The target is phosphoglucomutase 2.

Target sequence: MCCTSVLDKDGVSAAAIAGEMVSFLATKNKSLSQKLSAIYEEYGYHISKNSYFICHDQKVIHSLFERLRNFSGKPDSYPTECGRFCISAVRDLTTGYDSNQPDNKAVLPTSRSSQMITFTFSNGCVATMRTSGTEPKIKYYTELCAAPGNSDVTHLKKELDDLVEAIIENFFEPTKNKLQPKPE

Starting antibody Fv, numbered sequentially along each chain: VH: EVKLVESGGGLVQPGGSRKLSCAASGFTFSDYAMAWVRQAPGKGPEWVAFIRSDGEKKYYADTVTGRFTISRENAKNTLYLEMSSLRSEDTAMYYCARTKEDRGPPPVLAYWGQGTSVTVSS VL: DVVMTQTPLSLPVSLGDQASISCRSSQSYLGSGANNLLHWYLQKPGQSPKLLIYKASRRFSGVPDRFSGSGSGTDFTLKISRVEAEDLGVYFCSQLYNFHWTFGGGTKLEIK

The predicted pose of the binder on its target:
């Protein structure tokens, strides 16, 4: 999301650099980790964590997303936090809400027949929760794009892992909603 | 009109305690998150604490964690800051602040009271 | 720890001048929502801070259109197209990160 929607000064996004690094694996050499570090130092690390829960009950799916639209019992109110993480923006392509627009109206296409809410966090993480129209799944896509020069990959990965656990606990509520985790 | 009136400041000795109040009017208090922000003379503001509209989530600056407690009584339209183990560096004007009116994130501290002064000195 | 650095510390102007105030954040990984976290306040002498600009560029209610905010990432600017006497005071930028508000040290806009 953040990497693909923003071009840097050289017209190359962090997502494009990550894809180039995967293609570079075909050359295989002992200094690969040094080359990867240099690329991340210049363009910034991009990490992601994507998965889903299985839910066959459409009423549960509906109520899960409606809770996020009326968070903490307040009508028409999205969350401002997820655990310890502060949310900086929300885009709901089901209802047409986009907090990044001056009038809060989304400019991207909307569809009331599918669920899609994207949260942007103050630490730079982006998380999308959505449904697949043909599958009994609630999917999530999370990513973190670090600033150029930030090379503490272990800290970045822990930050994203902690965010995913917070989303699972606070937004999915899988025990309460009887959601089945992705099979291993 | 949004109105926020702080009270409870004054002179206190190091190690002492103080409870600040903020009386809110002109809006539905229970609909808004609230914060305390302080400002030492000649310096920029420093955020102290934040409390969600329902009182169920509270956040503190590292400089006050464990010593200060934010709370609210929605039925009385009143925000509180209980301060203990006060230090000289806690000397400041303390402002009560309300978030901006909107449906979602992020919280923006849009309305500030006039402040109440706390001086920690022997 | 986020540090907000404002420049200049003092900005002497004549009434009617254009003024520009800069704010730089030490925040190292801000995504597309970074602008949503950056706000500008004016504190007039003897008063509490008043919100001017929120989410980097949006004018708060009642703020004249001679005020504009811009910037992204770590670098932000507040501009006043024609300074009036009521604009004098100290300007603060503010950034929110994981429920920690950090404020700049201020820029004093004053008459030459």

All structures here are computed, and the binding outcomes are judged from those models rather than measured.

Problem. How does the starting design respond to heavy-chain D54A with light-chain S28R and Y97R?

Solution. Predicted binding is far weaker. Before the edits, heavy-chain D54 in CDR-H2 only grazes target S72, light-chain S28 in CDR-L1 brushes target A147 and N150, and light-chain Y97 in CDR-L3 rests against target S122 and N123. Afterwards the model finds no reliable pose, and no single edit can be blamed. The starting design remains the running best.

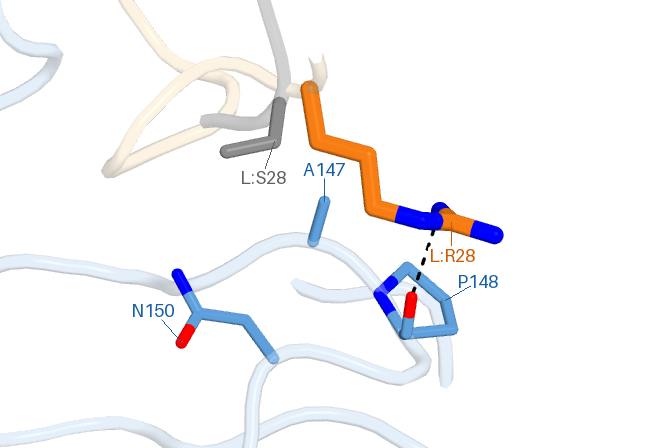
Light-chain S28R near target A147, P148 and N150, with the old side chain gray, the new one orange and target residues blue. Only one of the repeated predictions is pictured each time, with dashes for its possible hydrogen bonds; the description keeps to bonds found in a majority of the models.

Problem. What does heavy-chain G104L do in CDR-H3?

Solution. It weakens predicted binding. Like the glycine, the leucine only skims target Y78, T80 and Y97, now reaching D76 too. Its neighbors shift: heavy-chain D102 gains a salt bridge to target K74, but heavy-chain R103 stops packing on target D76 and heavy-chain P105 loses target A89. The added bulk may disturb the loop's fit.

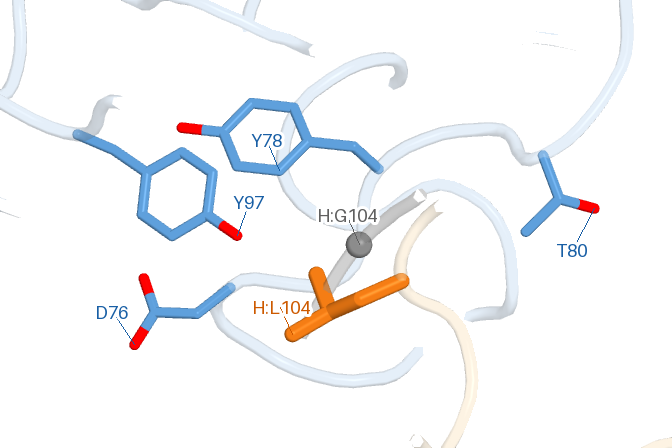
Heavy-chain G104L with target D76, Y78, T80 and Y97.

Problem. Suppose we combine heavy-chain S53L and Y59M with light-chain F99Y. What follows?

Solution. The combination gives weaker predicted binding. In CDR-H2, heavy-chain S53L trades a hydrogen bond to target K74 for packing, and Y59M gives up light contact with target E81 and G83. In CDR-L3, light-chain F99Y keeps its packing on target E81 and C86 and adds hydrogen bonds to T80 and E81. The CDR-H2 losses may outweigh that gain, but this step cannot separate them.

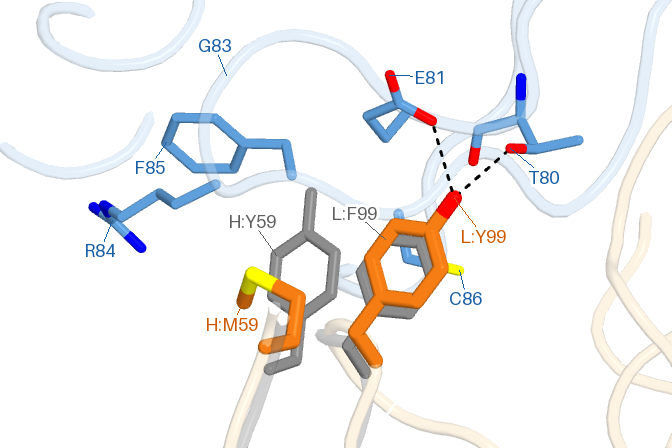
Light-chain F99Y and heavy-chain Y59M with target T80, E81, G83 and C86.

Problem. What about heavy-chain D54N alone?

Solution. Predicted binding becomes far weaker, with no dependable pose. The aspartate's faint contact with target S72 does not explain this. Asparagine is similar in size but neutral, so the negative charge may matter, perhaps for shaping CDR-H2 or complementing target K74.

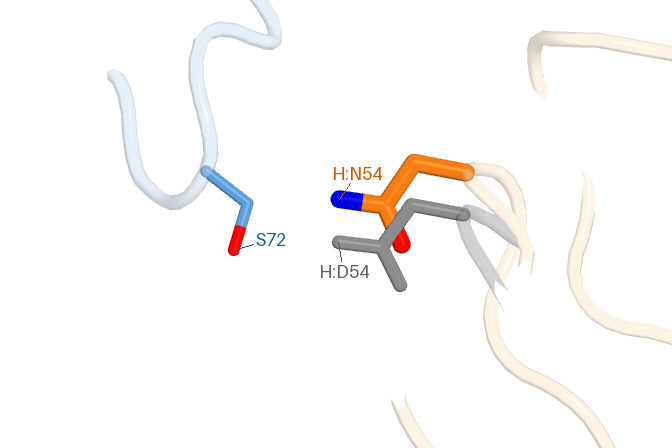
Heavy-chain D54N beside target S72.

Problem. Where do heavy-chain P106N and light-chain N36I and N98E take us?

Solution. They lead to much weaker predicted binding. In the running best, heavy-chain P106 and light-chain N36 both lie against target S88. That asparagine also hydrogen-bonds to the target's S88 backbone and N100, while light-chain N98 bonds to target S122. Isoleucine cannot make side-chain hydrogen bonds, and losing a proline may loosen CDR-H3, but the variant has no trustworthy pose to check these ideas against.

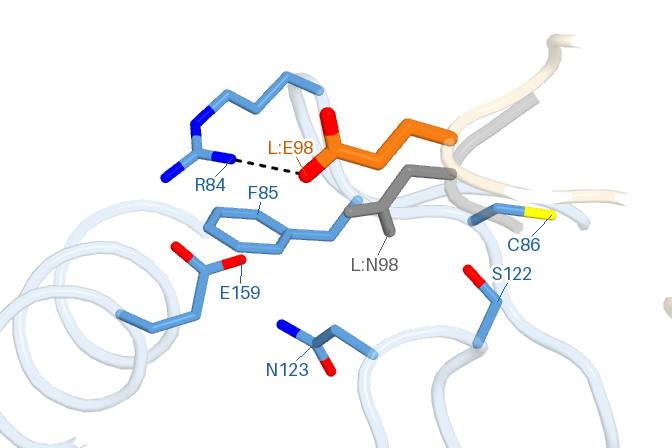
Light-chain N98E with target C86, S122, N123 and E159.

Problem. How do heavy-chain D54G and P105I fare with light-chain F99N?

Solution. Predicted binding is again far weaker, and the pose is unresolved. The edits remove the proline that covers target T80 and I87 through V90, and the aromatic ring that meets target E81 and C86. They also remove the charge at heavy-chain 54, which might suffice to explain the result.

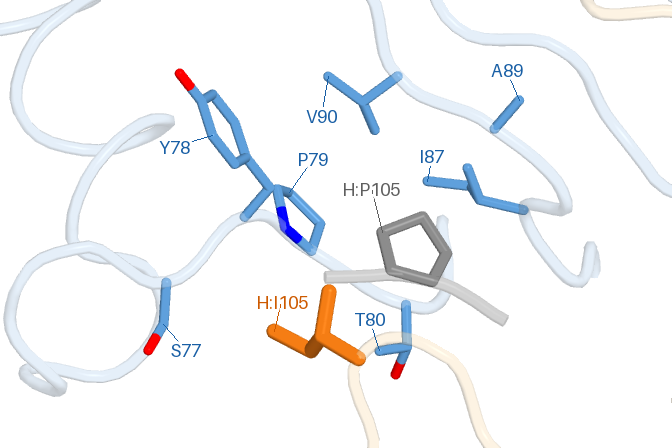
Heavy-chain P105I, laid onto the earlier design's pose, with target T80, I87, A89 and V90.

Problem. What happens with light-chain Y97R by itself?

Solution. The model predicts weaker binding. The tyrosine packs against target S122 and N123, whereas arginine hardly reaches S122, and heavy-chain P105 also loses target S88. A flat ring seems to suit this surface better than a flexible, charged chain. The loss is smaller than in the first step, suggesting that the other edits there contributed.

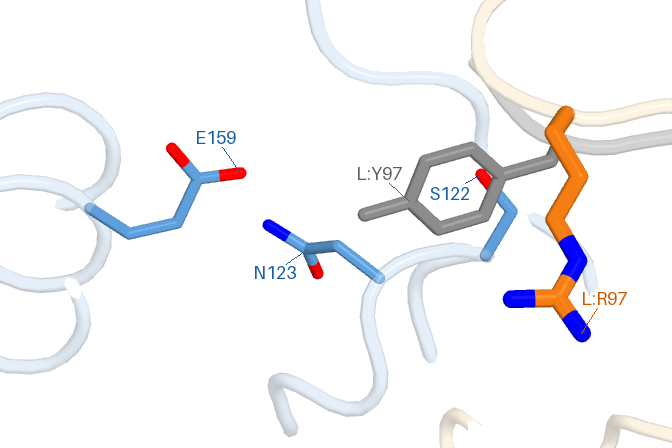
Light-chain Y97R with target S122, N123 and E159.

Problem. What comes of heavy-chain P107S with light-chain S28M and R58Y?

Solution. Together they make predicted binding weaker. Heavy-chain P107S gives up packing on target T80, and the neighboring heavy-chain P105 and P106 lose target T80 and S88, respectively. Light-chain M28 gains a backbone hydrogen bond with target A147. In CDR-L2, light-chain R58 bonds to the target backbone from S99 to Q101, while tyrosine keeps only the N100 bond and leans on P102. Either a looser CDR-H3 or the lost arginine could be responsible.

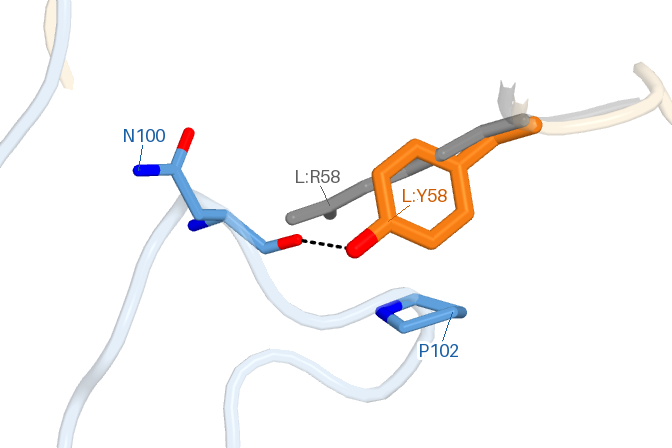
Light-chain R58Y with target N100 and P102, the old binder laid onto the new pose.

Problem. What is the effect of heavy-chain V108I in CDR-H3?

Solution. Predicted binding is stronger, and this becomes the running best. Neither valine nor isoleucine makes lasting contact with the target. Elsewhere, heavy-chain P107 gains packing on target C86, heavy-chain R52 packs on target E81, and heavy-chain D102 makes a backbone hydrogen bond to target K74, though light-chain R58 loses its bond to target S99. The larger side chain may help by supporting the loop from behind.

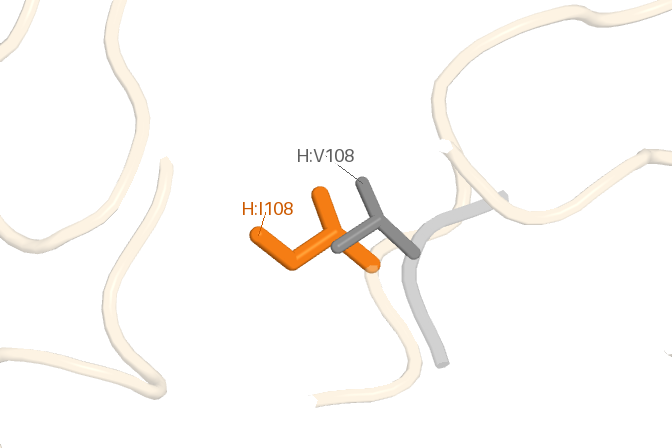
Heavy-chain V108I, with no target residue close enough to draw.

Problem. With that isoleucine carried forward, what does heavy-chain G104A do?

Solution. Predicted binding is essentially unchanged, so glycine stays. Glycine grazes target Y78 and T80, and alanine grazes target T80 and Y97. Taken with the leucine result, this suggests room for a methyl group but little reward for filling it.

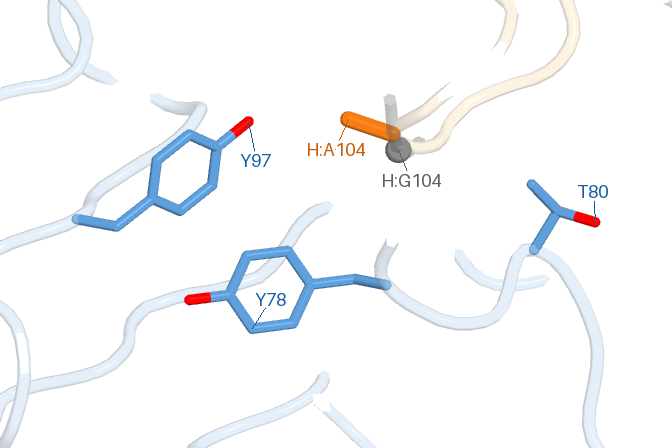
Heavy-chain G104A with target Y78, T80 and Y97.

Problem. How does heavy-chain P105K play out?

Solution. Far weaker binding is predicted, and no credible pose emerges. The proline sits against target T80, I87, S88, A89 and V90, a largely nonpolar patch. Lysine probably suits it poorly because it brings a charge and removes the ring's constraint on the backbone.

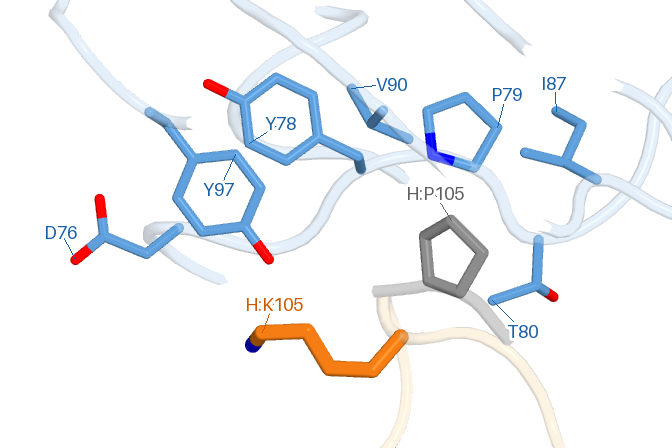
Heavy-chain P105K with target Y78, T80, I87 and V90.

Problem. What do light-chain Y29D, L37V and N98V do together?

Solution. They give stronger predicted binding, and all are carried forward. Light-chain Y29 has no steady contact in the running best, whereas aspartate hydrogen-bonds to target N150. Light-chain L37V loosens contact with target S88 and S122. Light-chain N98V drops a hydrogen bond to target E159, keeps its backbone bond to S122 and pairs backbone to backbone with C86. Elsewhere, heavy-chain Y59 gains packing on target E81, and light-chain L96 replaces Y97 against target S122. The new hydrogen bonds may explain the gain, but the credit belongs to the set.

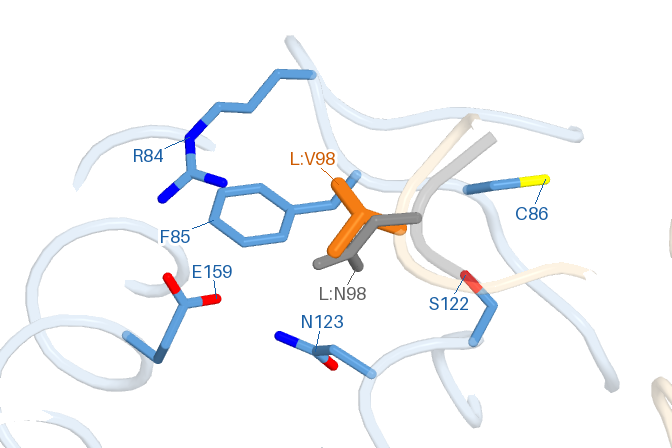
Light-chain N98V with target F85, C86, S122 and E159.

Problem. What should we expect from heavy-chain Y59R?

Solution. Predicted binding comes out weaker, so tyrosine stays. Both residues hydrogen-bond to the backbone of target G83, but arginine loses the packing on target E81 and forms no salt bridge with it. The ring may simply fit better: a nearby opposite charge does not guarantee a pairing.

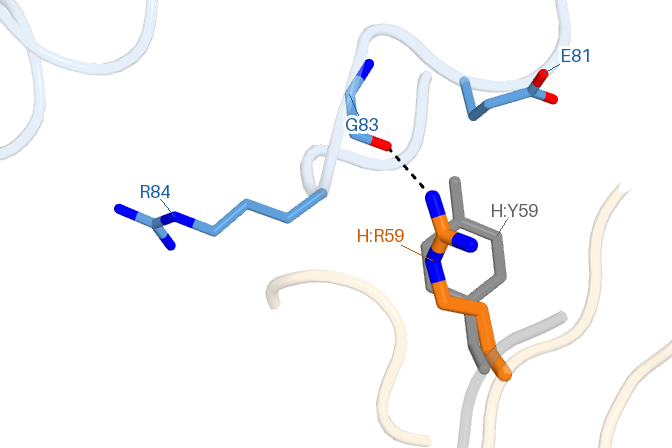
Heavy-chain Y59R with target E81, G83 and R84.

Problem. How does light-chain F60E, in CDR-L2, affect the design?

Solution. It makes predicted binding stronger and joins the running best. Neither residue holds a contact with the target, and the only change seen is that heavy-chain Y59 stops packing on target E81. The contacts do not explain this improvement.

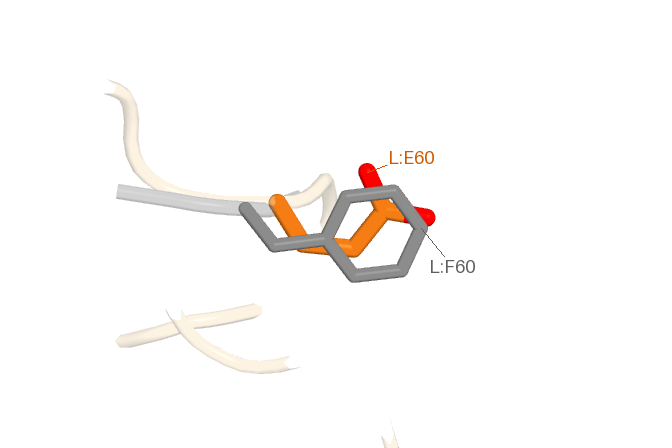
Light-chain F60E, with no target residue close enough to draw.

Problem. What changes with light-chain L96I in CDR-L3?

Solution. Predicted binding stays about level, and leucine is kept. Leucine rests on target C86 and S122, isoleucine on C86 alone. Hydrophobic contact with C86 seems to matter more than the exact branching.

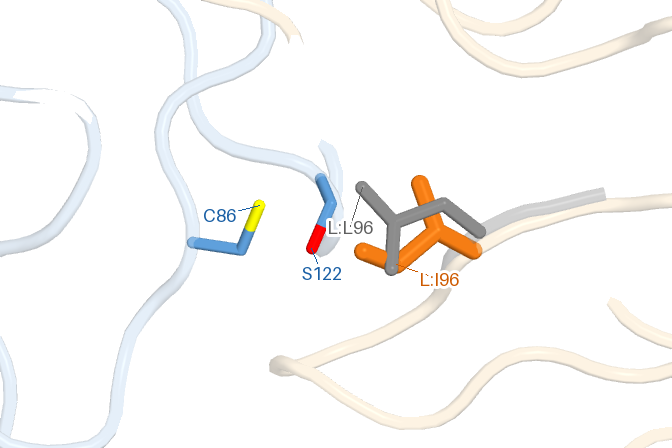
Light-chain L96I with target C86 and S122.

Problem. And what does light-chain V98I bring?

Solution. Predicted binding hardly moves, so valine stays. Isoleucine preserves the backbone hydrogen bonds with target C86 and S122 and adds packing on F85. The position appears to work mainly through its backbone, which either branched residue can present.

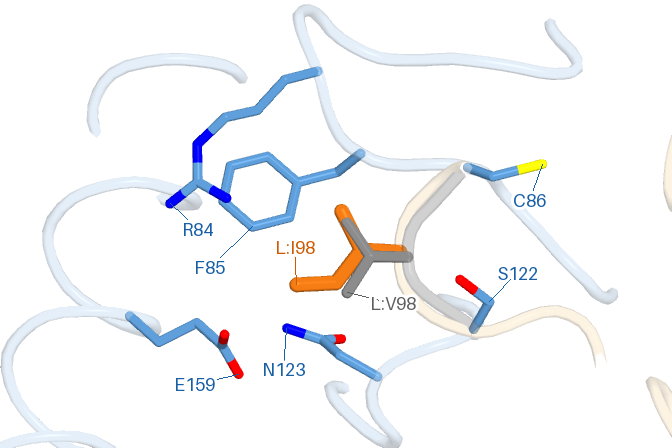
Light-chain V98I with target F85, C86 and S122.

The best design overall carries heavy-chain V108I and light-chain Y29D, L37V, F60E and N98V. Its modelled interface is confident, and its predicted binding is far stronger than the starting design's.

Final sequence: VH: EVKLVESGGGLVQPGGSRKLSCAASGFTFSDYAMAWVRQAPGKGPEWVAFIRSDGEKKYYADTVTGRFTISRENAKNTLYLEMSSLRSEDTAMYYCARTKEDRGPPPILAYWGQGTSVTVSS VL: DVVMTQTPLSLPVSLGDQASISCRSSQSDLGSGANNVLHWYLQKPGQSPKLLIYKASRRESGVPDRFSGSGSGTDFTLKISRVEAEDLGVYFCSQLYVFHWTFGGGTKLEIK

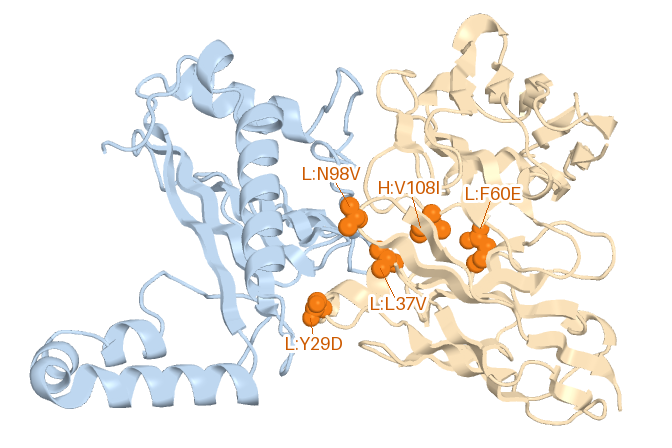
The whole final complex, with the target pale blue, the binder pale orange and side chains that differ from the start as orange spheres.

What does this target want from a binder? The predictions favor a proline-rich CDR-H3 against target T80 and C86 through V90, with proline at heavy-chain 105, a small residue at 104 and isoleucine in support at 108. In CDR-L3 they favor a branched hydrophobic residue at light-chain 96 against target C86, tyrosine at 97 against target N123, and valine or isoleucine at 98, whose backbone bonds to target C86 and S122. Light-chain F99 covers target E81 and C86.

Around this core, the favored design has polar contacts: heavy-chain R52 with target S72 and E81, heavy-chain Y59 with target G83, heavy-chain R103 with target P75 and Y78, light-chain D29 with target A147 and N150, and light-chain K55 and R58 with target S99 and N100. The predictions also prefer aspartate at heavy-chain 54 and glutamate at light-chain 60, although neither has a substantial contact. They argue against neutralizing heavy-chain 54, adding leucine's bulk at heavy-chain 104, placing lysine at heavy-chain 105, or exchanging the tyrosines at heavy-chain 59 and light-chain 97 for arginine.